# Interface design for a minibinder against a Shouchella DUF2087 protein

The starting design is a helical minibinder of 69 residues that sits against a DUF2087 domain-containing protein from Shouchella. All structures and binding outcomes described here are computed, and none is a measurement.

Target sequence: MKIGQLEKENIIRHFIGKDGRLKTIPAKFKKKLILLEHMLTGLEENIVYEEREINAHIQSFHDDFATIRRAWVETGFMERKEGRYTLVSPAKRPAFFNETN

Starting binder: QNYFNEEQDRRDNQYLLRAGIRILREGGISTERLEAEAKDPGDLLIHLFAAARKNPKPAAEFMAALAKV

Backbone model:
């Protein structure tokens, strides 16, 4: 059993409300990474997104989209090139929870 | 394990800060500028992580540190 997967599920259940929205951004770095990864749900590989599309996607989870969008690029979940965004392939993302899933 | 203990969360972040600095320095990457320019410890952690990701060995070591907390 993958301990990281259970931890992810517990963190998501705690910080994501029944409406799918992030209640607060956790201070602990590991929890923050888990939630950043979770909020990628619904984005697809091999699509080039405009910034406003990324903003709208984040707004379904959290109002402060600029903070989340910046954090995604800095932590390696997304790449930004000439004002456009692409999802980093799971194999190249931060692999902290047995990403062999 | 208690996933929602604020005191433990602070200690885990402190562990990661020390580990991230050590990991980068042992990999030949200076941390002095990152430490001086960071707005707060959380900001520093993001920058340490971002710098570690650029190299295979520091990246793997930082991921191992994350697994411990």
């Amino acid at each position: 059993m993958k301990i990281g997967q259970l931890e992810k599920e517990n963190i998501i259940r705690h910080f994501i409300g029944k409406d799918g929205r992030l209640k607060t951004i956790p201070a602990k770095f590991k929890k923050k990474l888990i939630l950043l990864e979770h909020m990628l749900t619904g984005l697809e590989e091999n699509i080039v997104y405009e910034e406003r599309e990324i903003n709208a996607h984040i707004q379904s989870f959290h109002d402060d989209f600029a903070t989340i969008r910046r954090a995604w690029v800095e932590t390696g979940f997304m790449e930004r090139k000439e004002g456009r965004y692409t999802l980093v392939s799971p194999a190249k993302r931060p692999a902290f929870f047995n990403e062999t899933n | 394990q208690n996933y929602f203990n604020e005191e433990q969360d602070r200690r885990d972040n402190q562990y990661l800060l020390r580990a991230g600095i050590r990991i980068l320095r042992e990999g030949g990457i200076s941390t002095e500028r990152l430490e001086a320019e960071a707005k707060d410890p959380g900001d520093l952690l993001i920058h340490l992580f971002a710098a570690a990701r650029k190299n295979p060995k520091p990246a793997a070591e930082f991921m191992a540190a994350l697994a411990k907390v």

The binder's Leu16, Leu45, Ile46, Phe49 and Leu66, from helices 1, 3 and 4, gather around target Phe29. On helix 1, Asp9 and Asp12 form salt bridges with target Lys31 and Lys28 respectively, while Asn13 hydrogen-bonds to the target backbone. Helix 3 lies against target Glu74 and Thr75, and Met63 on helix 4 covers target Pro94, Ala95 and Phe96.

Every substitution is in the binder. Each variant is built from and compared with the parent sequence, meaning the best design so far.

## The helices around target Phe29

Tyr3Ile + Arg53Pro + Leu66Ile is expected to leave affinity about the same, so the parent sequence stays. Pro53 gives up arginine's hydrogen bond to the backbone of target Thr75. Ile66 keeps target Phe29 but loses Phe96 and a backbone hydrogen bond to Lys30. Binder Ala67 takes over that bond, which may compensate.

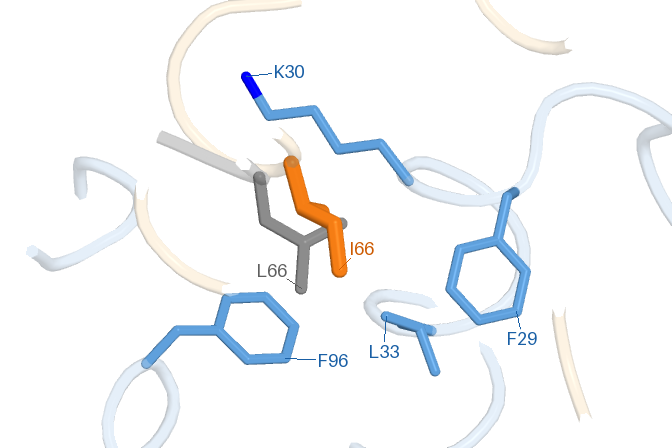
Leu66Ile beside target Phe29, Lys30, Leu33 and Phe96, with the old side chain gray, the new one orange and the target blue. Only one of the repeated predictions is pictured each time, with dashes for its possible hydrogen bonds; only those that persist from model to model count as bonds in the text.

The predicted effect of Phe49Arg + Ala50Leu + Ala67Asp is a large loss of binding, with no reliable placement on the target. Phe49 in the parent sequence lies among target Phe29, Leu33, Thr75 and Pro94. A charge plausibly suits that largely nonpolar site poorly, though the other substitutions may contribute.

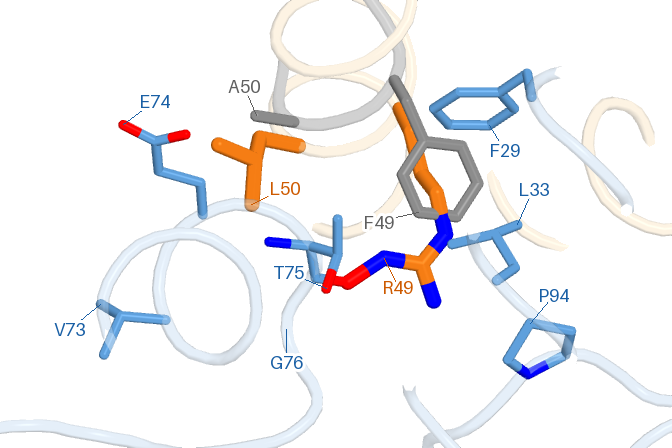
Phe49Arg + Ala50Leu near target Phe29, Leu33, Glu74 and Thr75.

Where Tyr3Phe + Leu66Met is made, modelled affinity is roughly preserved, and neither substitution is adopted. Phe3 lets go of target Glu7, Asn10 and Lys31, suggesting that these contacts matter little. The flexible, nonpolar Met66 holds target Phe29 and Lys30 while losing Leu33 and Phe96.

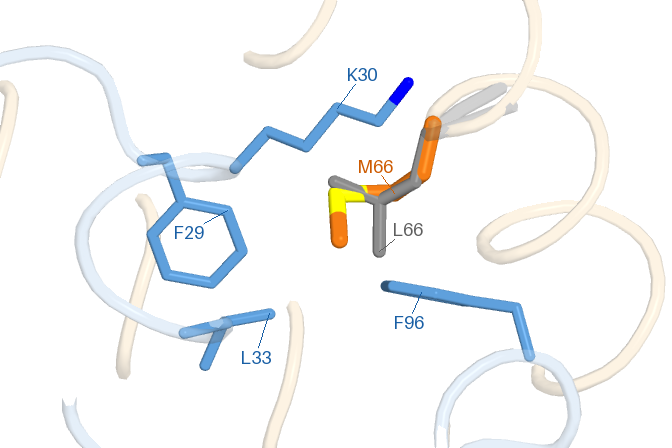
Leu66Met among target Phe29, Lys30, Leu33 and Phe96.

The Asn13Val + Ile46Thr + Val69Trp substitutions sharply reduce predicted affinity and leave the bound arrangement uncertain. Valine cannot reproduce the side-chain hydrogen bonds from Asn13 to the backbone of target Ala27 and Phe29. Threonine also brings polarity to a position touching target Phe29, and tryptophan adds bulk near target Lys28, so the cause is unresolved.

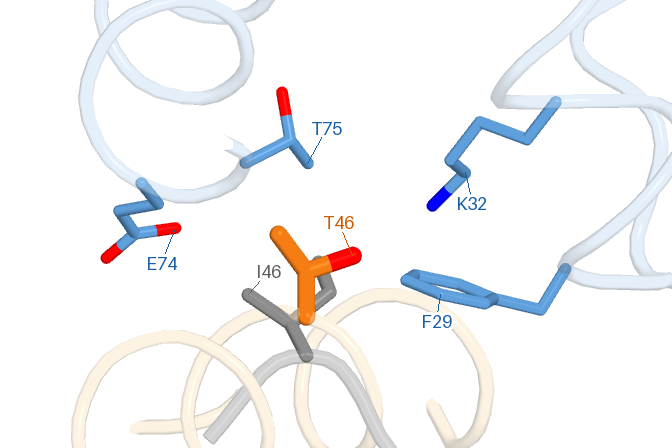
Ile46Thr with target Phe29, Lys32, Glu74 and Thr75.

Carrying Tyr3Arg + Val69Arg, the binder is predicted to attach less firmly. Arg3 loses the packing against target Glu7 and Asn10 and only grazes Lys31. Arg69 trades packing on target Lys28 for a backbone hydrogen bond, and binder Ile46 leaves target Phe29. Added positive charge probably sits badly beside these lysines.

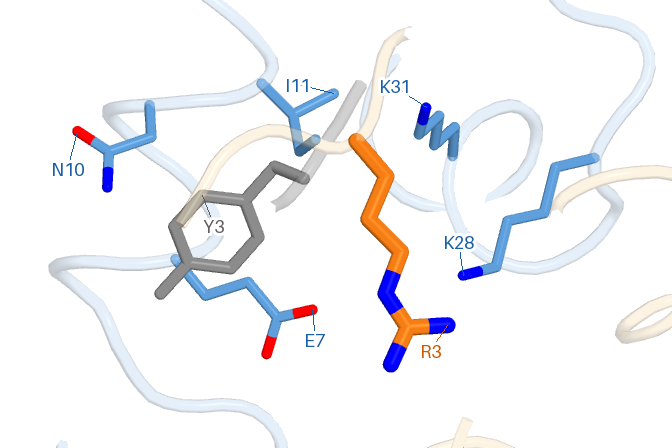
Tyr3Arg near target Glu7, Asn10, Lys28 and Lys31.

The Asp12Pro + Ile46Val + Phe62Ala variant is computed to bind far worse than the parent sequence, and no dependable complex emerges. Proline removes the carboxylate that pairs with target Lys28 and may disrupt helix 1. The other two substitutions shrink nonpolar side chains near target Phe29.

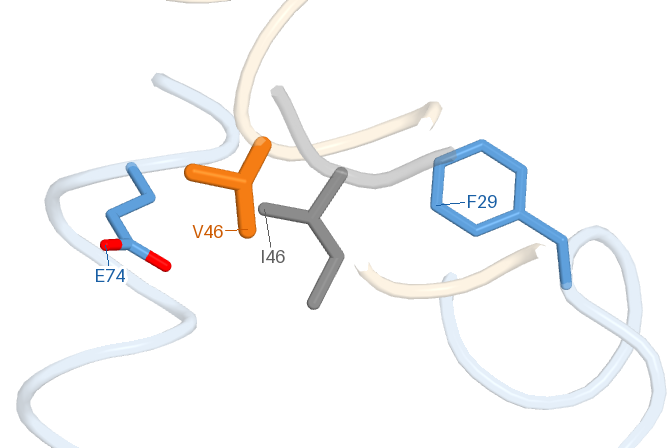
Ile46Val laid onto the parent sequence's pose, beside target Phe29 and Glu74.

Ala50Ile + Phe62Ile is expected to lower affinity greatly. Position 50 shifts from target Glu74 to Thr75, and position 62 loses its faint contact with target Phe29. Binder Phe49 and Arg53 also stop packing against target Pro94 and Thr75 respectively, which suggests that a bulky, branched residue at 50 unsettles helix 3.

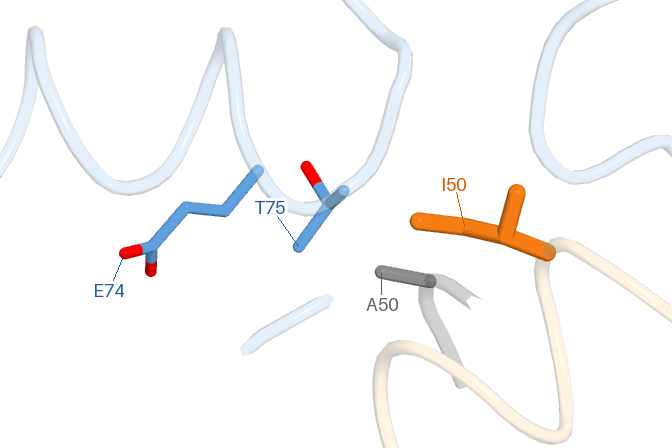
Ala50Ile next to target Glu74 and Thr75.

The effect of Asn13Phe + Phe49Glu + Ala67Val is a steep fall in predicted binding, without a trustworthy pose. Phenylalanine lacks the amide that Asn13 offers the target backbone, and glutamate puts a charge where Phe49 meets target Phe29 and Leu33. Either could be costly.

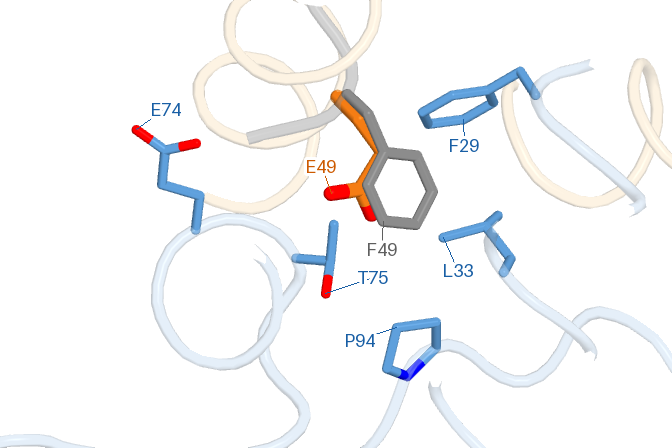
Phe49Glu laid onto the parent sequence's pose, among target Phe29, Leu33, Thr75 and Pro94.

With Leu66Ile + Val69Glu, computed affinity holds about level and the parent sequence is retained. Ile66 still lies against target Phe29, Lys30 and Phe96, and Glu69 against target Lys28. Both lose backbone hydrogen bonds to target Lys30, apparently at little net cost.

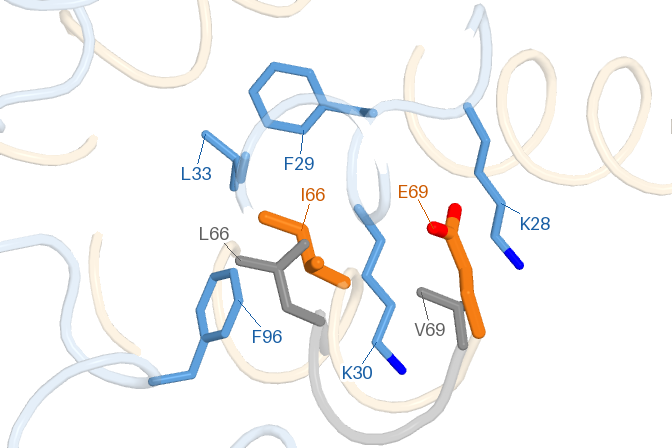
Leu66Ile + Val69Glu with target Lys28, Phe29, Lys30 and Phe96.

The Ile46Thr + Phe49Tyr substitutions are roughly neutral for predicted affinity and are not kept. Thr46 retains target Glu74 but loses Phe29, while Tyr49 keeps a ring against target Phe29, Leu33 and Thr75 but loses Pro94. Threonine at 46 therefore seems tolerable, at least in this pairing.

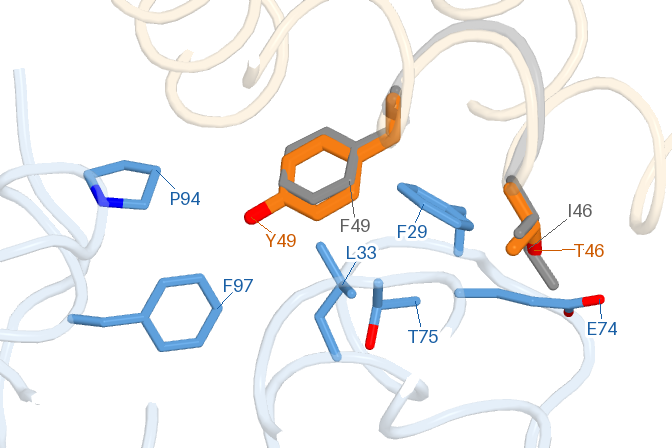
Ile46Thr + Phe49Tyr near target Phe29, Leu33, Glu74 and Thr75.

Carrying Arg10Glu + Phe49Leu, the binder is predicted to attach more firmly, and this becomes the parent sequence. Leu49 keeps target Thr75 and exchanges Phe29, Leu33 and Pro94 for Phe96. Binder Ile46 gains target Ala71 and Thr75, and binder Arg53 shifts its packing from target Thr75 to Pro94, as though a smaller residue lets helix 3 resettle. Position 10 has no steady contact before or after, although negative charge may suit the lysine-rich target surface.

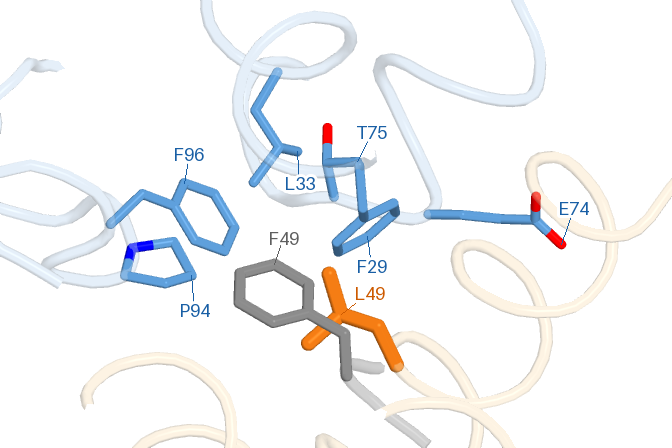
Phe49Leu among target Phe29, Leu33, Thr75, Pro94 and Phe96.

The Arg33Gln + Ala50Gly + Leu66Met variant is computed to bind better than the new parent sequence and replaces it. Met66 keeps target Phe29 and Phe96 and adds Met1, although binder Ala67 loses its backbone hydrogen bond to that methionine. Gly50 only brushes target Glu74, perhaps making room for binder His47, which now packs there. Position 33 has no lasting contact in either form, and no substitution can be credited alone.

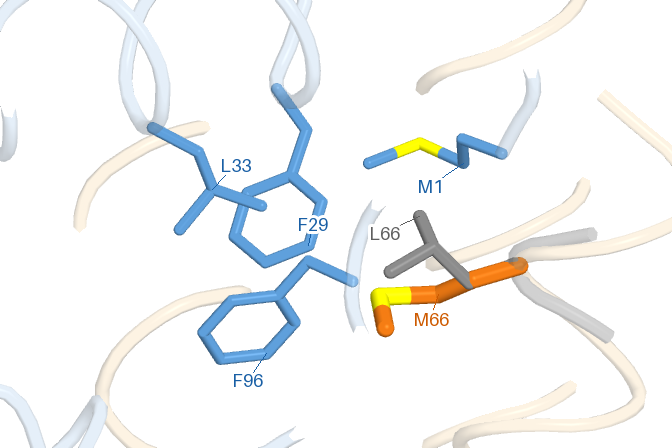
Leu66Met beside target Met1, Phe29, Leu33 and Phe96.

## Helix 1, helix 3 and the loop at positions 39 and 40

Tyr3Asp + Leu49Phe is expected to lower affinity. Asp3 loses tyrosine's packing against target His14, and the restored Phe49 regains target Phe29 at the expense of Phe96. Binder Glu37 loses a salt bridge to target Arg70, while binder Lys39 leaves target Asp64 and Thr67 and approaches the like-charged Arg70. The larger ring may shift the binder enough to break these pairs.

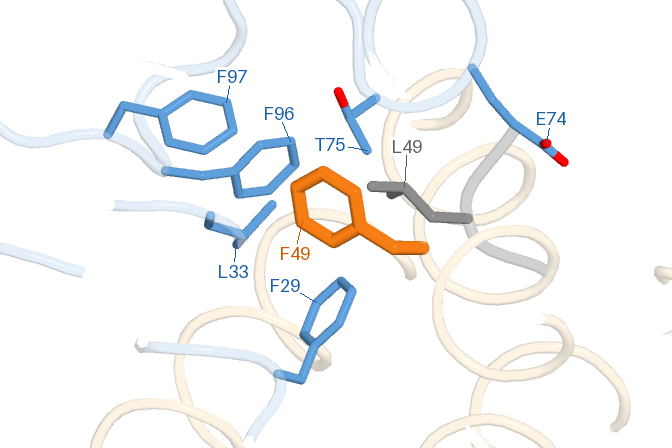
Leu49Phe with target Phe29, Leu33, Thr75 and Phe96.

Phe4Glu + Asp40Glu gives modelled binding comparable to the parent sequence, which stays. The longer Glu40 turns a marginal contact with target Lys32 into a salt bridge. Glu4 gives up packing against target Ile11, His14 and Lys31, and binder Asp9 loses its bridge to that lysine, so the gain and losses may cancel.

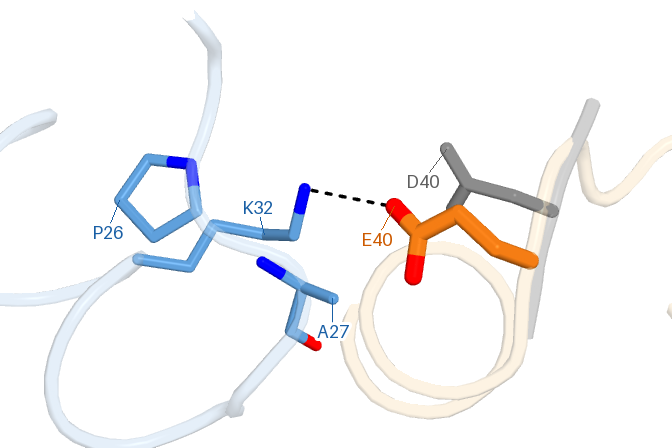
Asp40Glu near target Pro26, Ala27 and Lys32.

Where Lys39Leu + Ile46Leu is made, predicted affinity drops. Leu39 can form neither lysine's salt bridge to target Asp64 nor its hydrogen bond to Thr67. Leu46 keeps target Phe29 and Ala71 but loses Glu74 and Thr75, and binder Glu37 and His47 lose contacts with target Arg70. New packing by binder Leu49 and Arg53 apparently does not make up the difference.

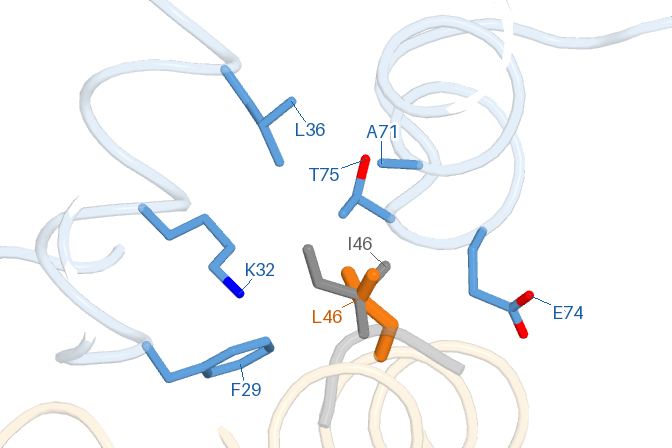
Ile46Leu among target Phe29, Ala71, Glu74 and Thr75.

The Tyr3Phe + Asn13Asp substitutions enhance predicted affinity, and both enter the parent sequence. Phe3 releases target His14. Asp13 keeps the hydrogen bond to the backbone of target Phe29, loses the one to Ala27, and packs against target Lys28, as binder Glu10 now does too. A carboxylate plausibly suits this positive patch, even though binder Asp9 ends up near the like-charged target Glu7. The two substitutions' contributions are not separated.

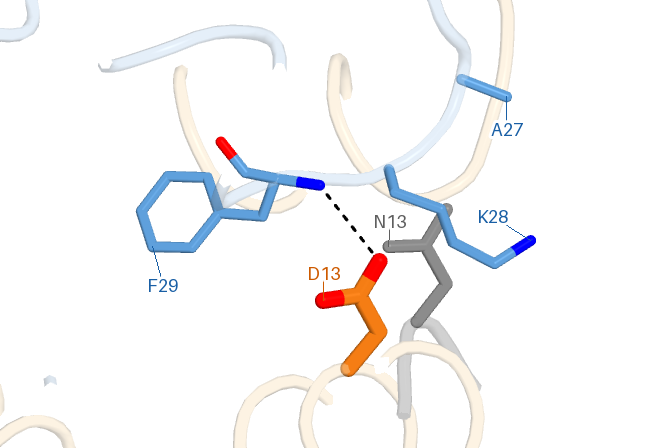
Asn13Asp beside target Ala27, Lys28 and Phe29.

Carrying Gln1Trp + Leu45Tyr, the binder is expected to attach less firmly. Trp1 loses a glancing contact with target Lys31, while Tyr45 rests against target Phe29 as leucine does. These contacts do not explain the decline.

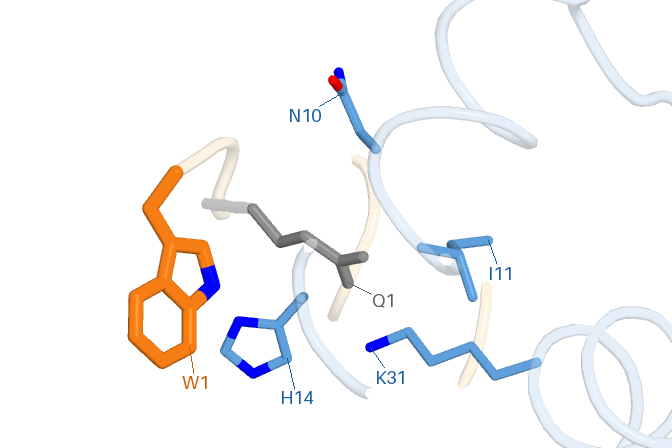
Gln1Trp with target Asn10, Ile11, His14 and Lys31.

The Lys39Met + Phe62Tyr variant is computed to bind about as well as the parent sequence and is not adopted. Met39 replaces polar bonds to target Asp64 and Thr67 with packing on Thr67, and Tyr62 remains at the fringe of target Phe29. Binder Phe4 gains target Asn10, Ile11 and His14, possibly offsetting the lost salt bridge.

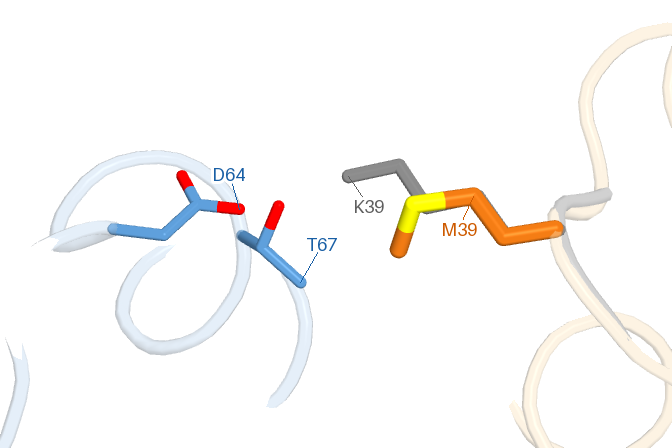
Lys39Met next to target Asp64 and Thr67.

Gln1Ser + His47Pro is expected to lower affinity. Ser1 loses only a faint contact with target Lys31, but Pro47 gives up histidine's packing against target Arg70 and Glu74 and its hydrogen bond to Glu74. Proline may also distort helix 3. Binder Glu37 and Lys39 lose their salt bridges, although binder Asp43 gains one with target Lys32.

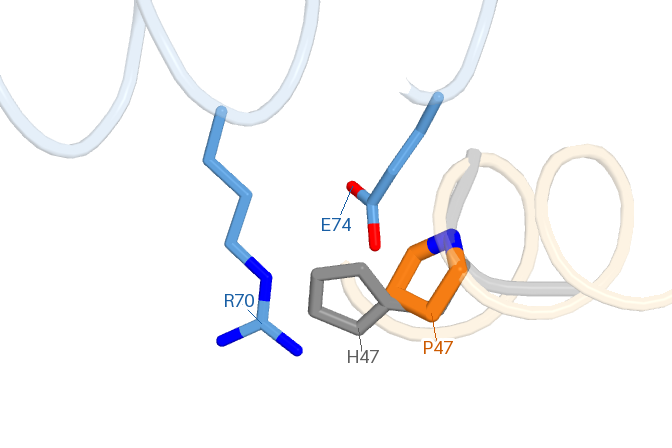
His47Pro beside target Arg70 and Glu74.

## The whole interface

The best design carries Tyr3Phe + Arg10Glu + Asn13Asp + Arg33Gln + Phe49Leu + Ala50Gly + Leu66Met. It is predicted to bind far better than the starting design, and its interface is modelled with confidence.

Final binder: QNFFNEEQDERDDQYLLRAGIRILREGGISTEQLEAEAKDPGDLLIHLLGAARKNPKPAAEFMAAMAKV

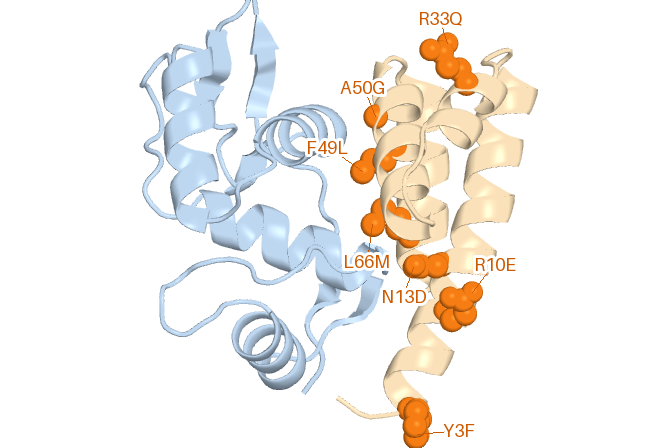
The final complex, with the target pale blue, the binder pale orange and side chains that differ from the start as orange spheres.

Because the substitutions come in groups, preferences at single positions are inferences. The predictions favor a nonpolar center, with binder Leu16, Leu45, Ile46 and Met66 around target Phe29, and binder Leu49 and Met63 against target Phe96. Leucine appears preferable to an aromatic ring at 49, and position 50 does best with glycine or alanine. Position 66 tolerates leucine, isoleucine or methionine.

Around that center, the predictions favor complementary charge. Acidic binder residues at 6, 9, 10, 13 and 40 face target Lys28, Lys30, Lys31 and Lys32, with position 13 also hydrogen-bonding to the backbone of target Phe29. Binder Glu37, Lys39 and His47 pair with target Arg70, Asp64 and Glu74 respectively, and binder Arg53 reaches the target backbone at Val73 and Glu74.

The features to avoid are those that accompany weaker predicted binding: charge at binder position 49, bulk at 50, nonpolar residues at 13, proline at 12 or 47, and added arginines near the target's lysines.